The target is hemagglutinin from Pseudomonadota, possibly a single domain of it.

Target sequence: MFSSSGTRSGIQIGDRSLIEVPSTGNAKIFSGATDVEVKQYFSQLTGSTQLPSPRSIPGKGDIYVVNTPEGNFTLRNFSSSSGQTGPAWTIDVPKAAAGTTYNPEIKFLIGNP

Starting minibinder: MSKRERIVEVGILYSFIKDEQEAAGKYYSKKEFKKKILKYRDKYSPEIIKGAMAMADQNMPDN

Predicted complex (target, then binder):
Amino acid sequence: MFSSSGTRSGIQIGDRSLIEVPSTGNAKIFSGATDVEVKQYFSQLTGSTQLPSPRSIPGKGDIYVVNTPEGNFTLRNFSSSSGQTGPAWTIDVPKAAAGTTYNPEIKFLIGNP
Amino acid sequence: MSKRERIVEVGILYSFIKDEQEAAGKYYSKKEFKKKILKYRDKYSPEIIKGAMAMADQNMPDN
């Protein structure tokens, strides 16, 4: 349970670490990653050597889907929460791959500070 | 439709419901999420509906 510890998690992305930004929601949110870095991270999560071709969804954006033995991962650059968080990449992660039981969703904020 | 295309369509449908959940500002139960998937029966084949239901089982916590 995150709320009792107060310690923010970090992740390794490329050659650097990102620190989770404060949030009250269930998703882990990170900032400071480039689009290339986010895609590399998603490839590492899924065990892929390269990403599949995305599907472009009219009126929304792009989505990448990878099927693994642990379940399906998705990476999408559209989110209805973007009005509150700003634009973000969103990764949905299978329970078995996430190591958590409450919300296997990771967001990476898009854009310049 | 190829196996890869089915996997992509399943992921897309699942993501639409996740996005709807975000817009509503709440976290759907697995049961409620599955009900939302079924609203797409007229737009997706039975195989894709079943795949999205299975993906919800694999990805969402038990209620």

Every structure and outcome here is computed, with nothing measured in a lab.

Trial 1. Binder Lys18 forms salt bridges with the target's Asp92 and Glu105. Is tyrosine in its place bad news for binding?

Result: Yes, binding is predicted to weaken. Tyrosine lies against target Asp92 and hydrogen-bonds to Asn103, but these acidic surroundings probably prefer a positive charge.

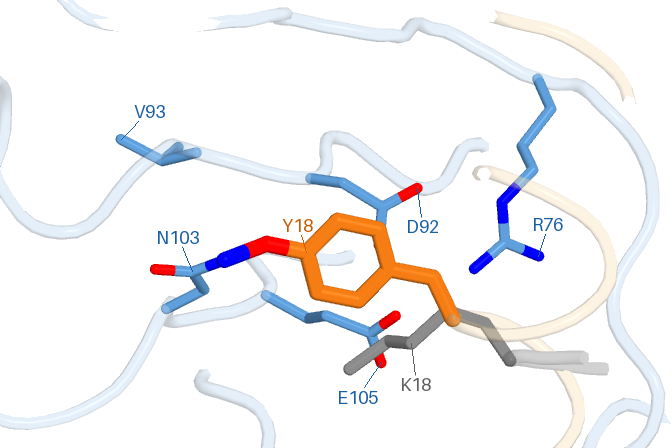
Tyrosine in place of Lys18 near Asp92, Asn103 and Glu105, with the old side chain gray, the new orange and target residues blue. Here and below, any dashes link polar atoms that lie close in one sampled model; the description keeps to bonds found in a majority of the models.

Trial 2. Binder Val10 grazes target Asn72, Tyr14 rests on target Asp92, and Tyr28 has no lasting contact. How would binding shift with isoleucine, phenylalanine and leucine in their respective places?

Result: It would likely weaken. Contacts at these positions stay the same and offer little explanation, though binder Asn59 loses its hydrogen bond to target Asn72.

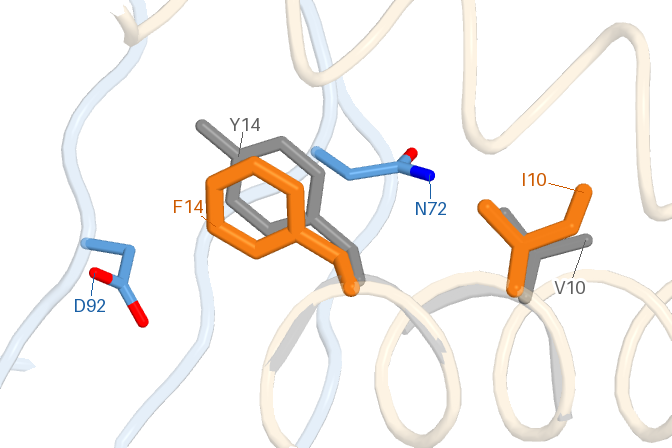
Phenylalanine in place of Tyr14 and isoleucine in place of Val10, with target Asn72 and Asp92.

Trial 3. Binder Val8 sits against target Arg55, Tyr27 brushes Asn26 and Asn103 of the target, and Asp62 pairs with its Lys95. With threonine, proline and asparagine there, respectively, how does the binder compare with the best design so far?

Result: It is predicted to bind far worse. No reliable complex emerges, and the three mutations cannot be judged separately.

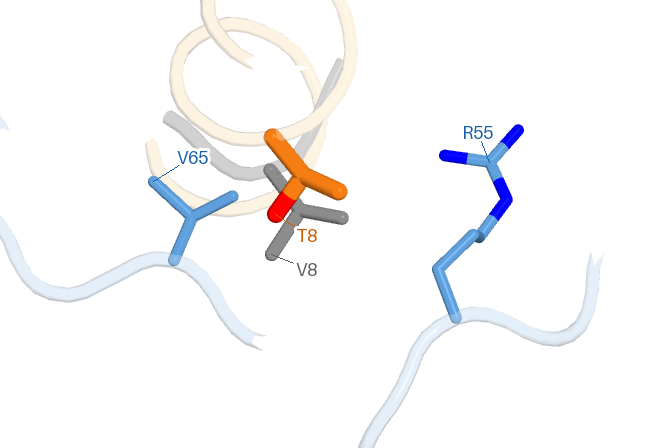
Threonine in place of Val8, near target Arg55 and Val65.

Trial 4. Binder Ile7 and Val8 touch target Asn67 and Arg55, while Asp19 bridges to the target's Lys60 and Arg76 and hydrogen-bonds to its Ser80. Are methionines in place of Ile7 and Val8, plus alanine in place of Asp19, bad news?

Result: Yes, the predicted loss is large. Both methionines keep the old contacts, whereas alanine hardly reaches the target. That makes position 19 the likeliest cause, though it is not isolated.

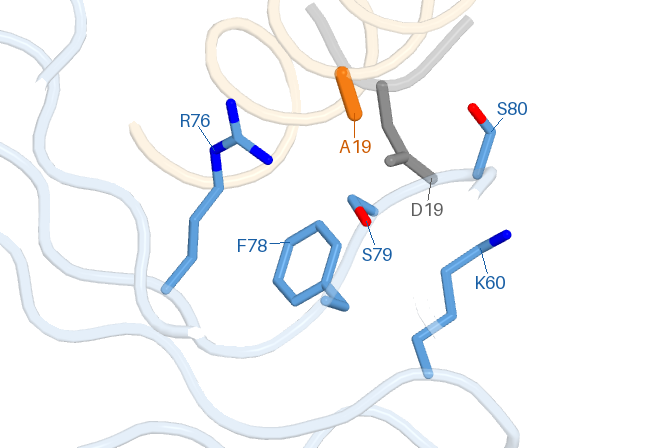
Alanine in place of Asp19, near target Lys60, Arg76 and Ser80.

Trial 5. On the binder's third helix, Asn59 touches target Pro94 and hydrogen-bonds to the backbone of target Asn72. What would glycine in its place do to binding?

Result: It would probably weaken it. Glycine trades both contacts for a backbone hydrogen bond with target Asn103, suggesting that this spot needs a side chain.

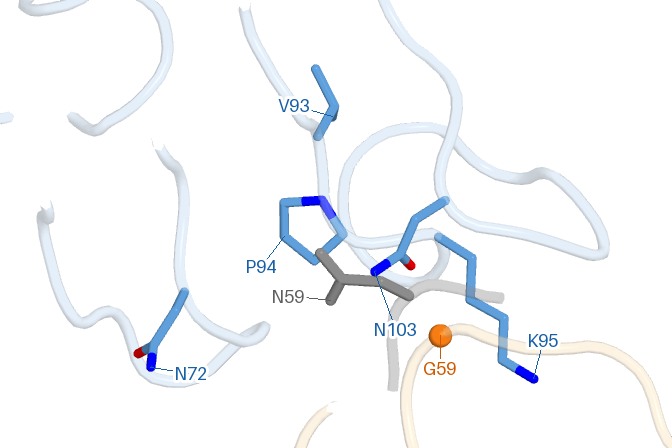
Glycine in place of Asn59, near target Asn72, Pro94 and Asn103.

Trial 6. Binder Arg4 only skims target Pro52. With phenylalanine in its place, how does the design compare?

Result: It is expected to bind worse. The ring settles against that proline, while binder Tyr14 leaves target Asp92. These contacts do not clearly explain the decline.

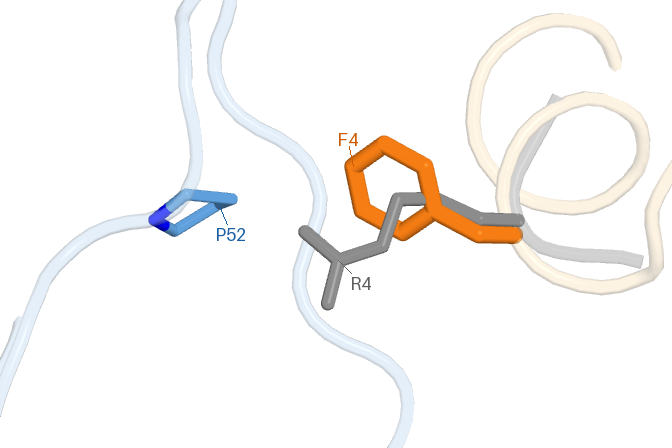
Phenylalanine in place of Arg4, beside target Pro52.

Trial 7. Binder Ser15 lightly touches the target's Ile63, Thr74, Arg76 and Asp92. Is glutamate in its place bad news?

Result: Yes, predicted binding falls sharply, with no dependable pose. A longer, negative side chain may be crowded here and repelled by target Asp92.

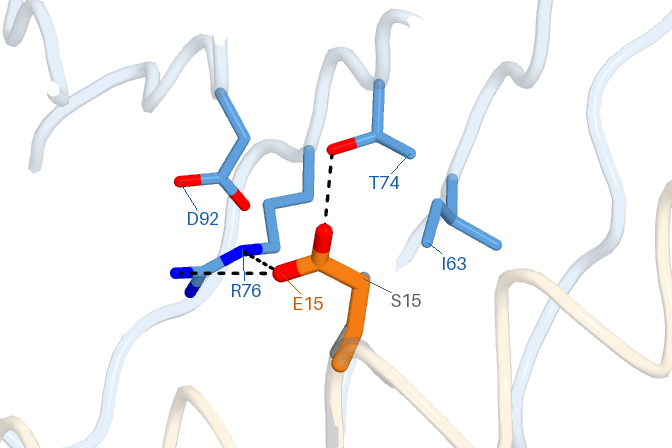
Glutamate in place of Ser15, with target Ile63, Thr74, Arg76 and Asp92.

Trial 8. Binder Glu22 forms salt bridges with target Arg76 and Lys107 and hydrogen-bonds to target Ser79, though it also lies near the target's negative Glu105. How would binding shift with lysine in its place?

Result: It would likely weaken greatly. Lysine pairs with target Glu105 but gives up both original bridges and faces the like-charged Lys107, apparently a poor exchange.

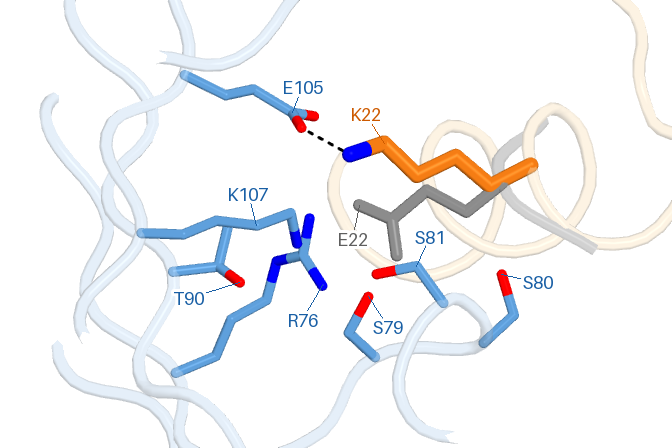
Lysine in place of Glu22, near target Arg76, Glu105 and Lys107.

Trial 9. With tyrosine in place of that same salt-bridging Glu22, how does the binder measure up?

Result: It is predicted to bind far worse. The ring leans on target Ser81 and Lys107, which seemingly cannot make up for the lost charge pairing.

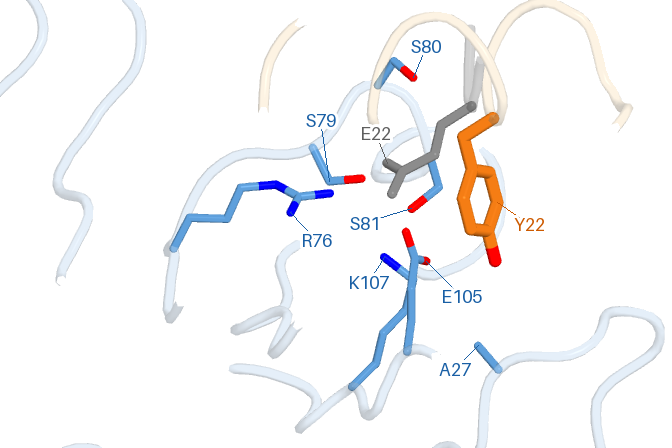
Tyrosine in place of Glu22, near target Ser81 and Lys107.

Trial 10. Is phenylalanine in place of Glu22, the partner of target Arg76 and Lys107, bad news?

Result: Yes, modelled binding drops, though less steeply. The ring rests on target Glu105. All three replacements remove the acid, suggesting that its bridges and hydrogen bond are what count.

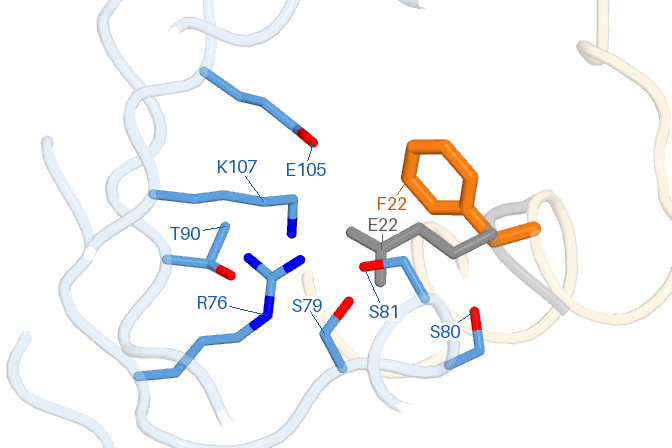
Phenylalanine in place of Glu22, near target Arg76, Glu105 and Lys107.

Trial 11. Binder Tyr14 lies on target Asp92, and Ala23, next to the salt-bridging Glu22, grazes target Ser80. What happens with tryptophans in place of Tyr14 and Glu22, and glutamine in place of Ala23?

Result: Binding would probably be much weaker, and no trustworthy pose appears. Losing Glu22 could be enough, but the other mutations may contribute.

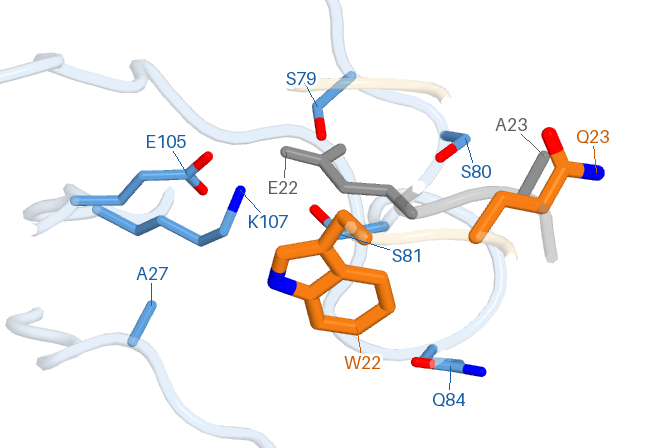
Tryptophan in place of Glu22 and glutamine in place of Ala23, near target Ser80 and Lys107.

Trial 12. Binder Gly11 skims the target's Ile63, Val65 and Thr74, Asp57 bonds through its backbone to target Lys95, and Pro61 brushes target Lys95, Thr101 and Tyr102. How does a binder with isoleucine, threonine and valine in their respective places compare?

Result: It is predicted to bind comparably and is not kept. Isoleucine meets target Val65, valine meets target Thr101, and threonine makes no lasting contact. The binder shifts and loses contacts with target Arg55 and Asn67, so gains and losses may cancel.

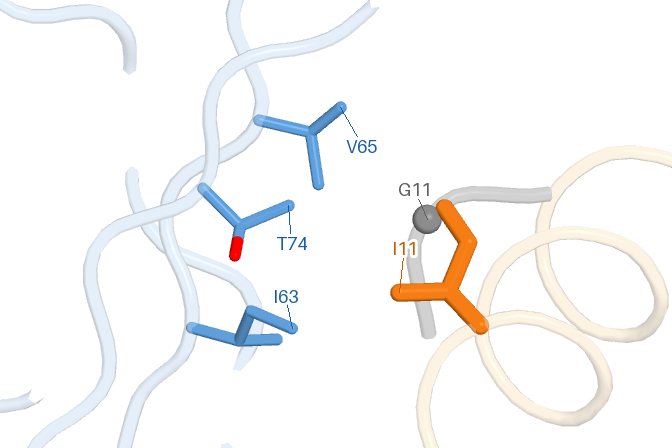
Isoleucine in place of Gly11, with target Ile63, Val65 and Thr74.

Trial 13. Binder Glu9 forms a salt bridge with target Arg55. Is tryptophan in its place bad news?

Result: Yes, weaker binding is predicted. Tryptophan scarcely touches the arginine, so its bulk probably offers little in return for the lost bridge.

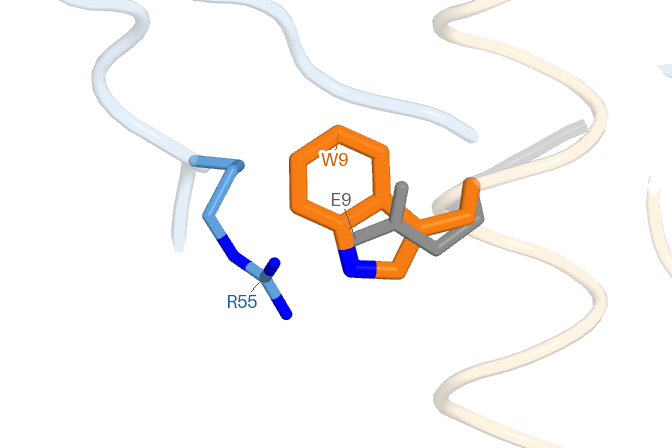
Tryptophan in place of Glu9, beside target Arg55.

Trial 14. Binder Ile7 touches target Asn67, Glu22 pairs with target Arg76 and Lys107, and Pro61 skims the target around Lys95. How would binding shift with methionine, arginine and leucine there, respectively?

Result: It would likely weaken greatly, with no credible complex. Reversing the charge at position 22 is a plausible cause, given trial 8, but is not tested alone here.

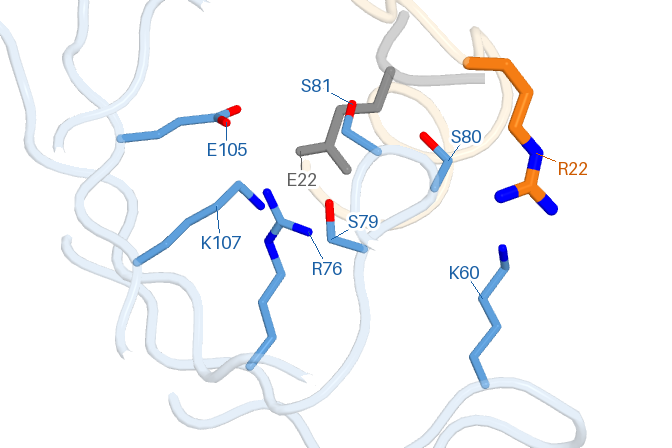
Arginine in place of Glu22, near target Arg76, Glu105 and Lys107.

Trial 15. Asp42, on the binder's second helix, has no lasting target contact. With asparagine in its place, how does the design compare?

Result: Predicted binding is about the same, and the starting design remains the best so far. Asparagine also stays clear of the target, which probably explains the indifference.

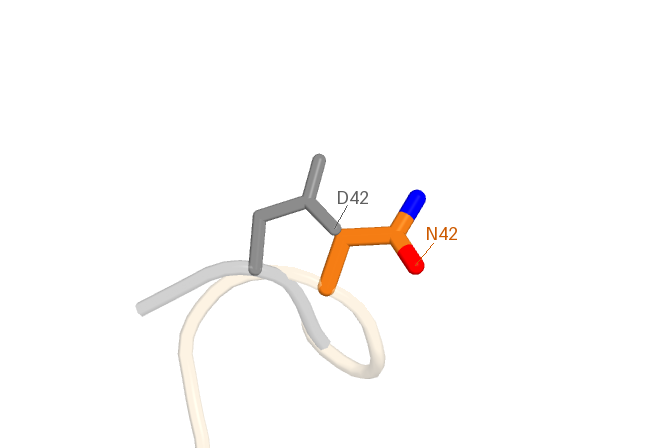
Asparagine in place of Asp42, with no target residue close enough to draw.

Trial 16. Binder Val8 touches target Arg55, Lys39 has no steady partner, and Asn59 contacts target Asn72 and Pro94. Are asparagine, alanine and histidine in their respective places bad news?

Result: No, binding is predicted to improve, and all three are carried forward. Asn8 still touches target Arg55, and Ala39 stays out of contact. His59 keeps the old contacts, adds a hydrogen bond to the backbone of target Val93, and rests against that residue and target Asp92. A ring that both fills space and hydrogen-bonds may be the reason, though no variant isolates it.

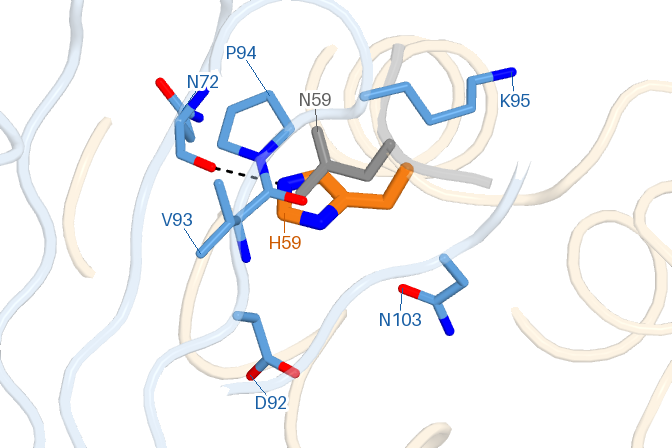
Histidine in place of Asn59, with target Asn72, Asp92, Val93 and Pro94.

Trial 17. In this new best design, Gly11 still lies near the target's Ile63, Val65 and Thr74. How would binding shift with phenylalanine in its place?

Result: It would probably weaken greatly, and no reliable pose is found. The ring may be too big for the gap, since even isoleucine came with a shifted binder in trial 12.

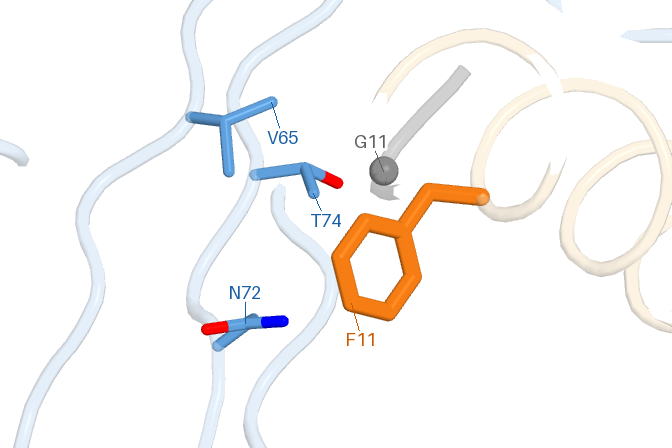
Phenylalanine in place of Gly11, near target Val65, Asn72 and Thr74.

Trial 18. Binder Asp19 now bridges to target Lys60, no longer to Arg76, and hydrogen-bonds to target Ser80. With histidine in its place, how does the binder compare with the best design so far?

Result: It is predicted to bind better, and the mutation is kept. Histidine nestles against the target's Phe78, Ser79 and Ser80 and still hydrogen-bonds to Ser80. The closer fit to this loop seems to outweigh losing both the Lys60 bridge and the one between binder Lys18 and target Asp92.

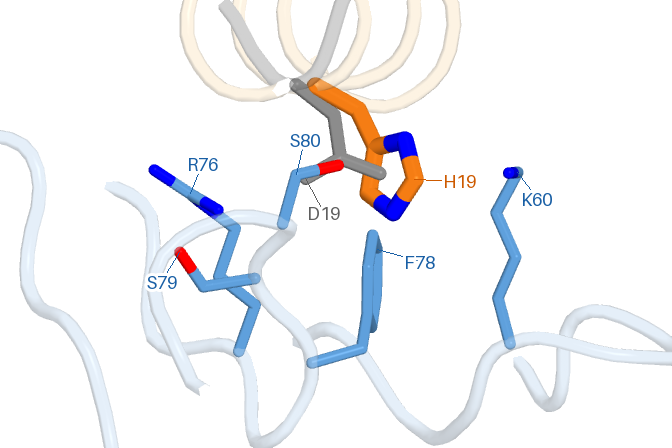
Histidine in place of Asp19, with target Lys60, Phe78, Ser79 and Ser80.

Trial 19. Binder Arg4 now contacts target Pro52 and the backbone of target Val65, Tyr14 rests on target Asp92, and His19 fits the target's Ser80 loop. Are histidine, leucine and lysine in their respective places bad news?

Result: Yes, the predicted loss is large, with no dependable complex. Three interface residues change at once, so the cause cannot be assigned.

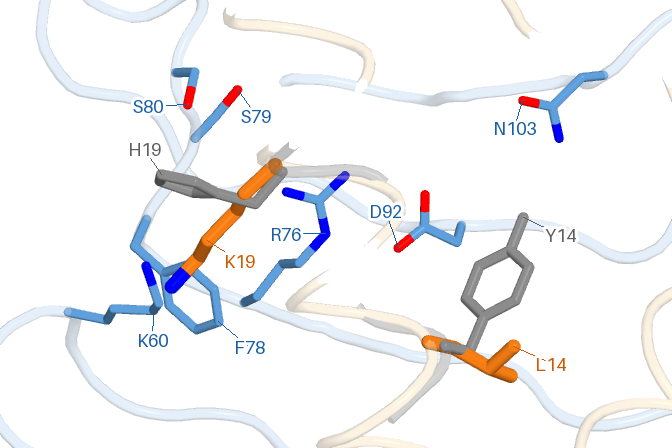
Lysine in place of His19 and leucine in place of Tyr14, laid onto the earlier design's pose near target Ser80 and Asp92.

The best design overall comes from trial 18 and carries Asn8, His19, Ala39 and His59. It is predicted to bind far better than the start, with a confidently modelled interface.

Final sequence: MSKRERINEVGILYSFIKHEQEAAGKYYSKKEFKKKILAYRDKYSPEIIKGAMAMADQHMPDN

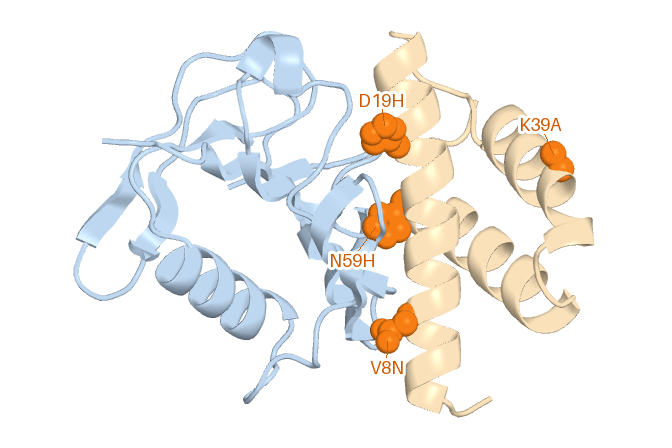
The final complex, with the target pale blue, the binder pale orange and the changed side chains as orange spheres.

The predictions favor a first helix with well-placed charges: glutamate at binder position 22 facing target Arg76, glutamate at 9 facing Arg55, and lysine at 18 near Glu105. Between them, the binder's Ile12 and Phe16 provide hydrophobic contact around target Ile57, though neither was varied. Histidine is favored at binder position 19, against the target's Phe78 to Ser80 loop. It also appears to suit position 59, beside the target's Asp92 to Pro94 stretch, although it arrived with two other mutations.

The predictions disfavor trading the charged binder residues at 4, 9, 18 or 22 for aromatic rings, reversing the charge at 22, or stripping the side chain from 59. Small residues look safest at binder positions 11 and 15, where phenylalanine and glutamate, respectively, each left no reliable complex.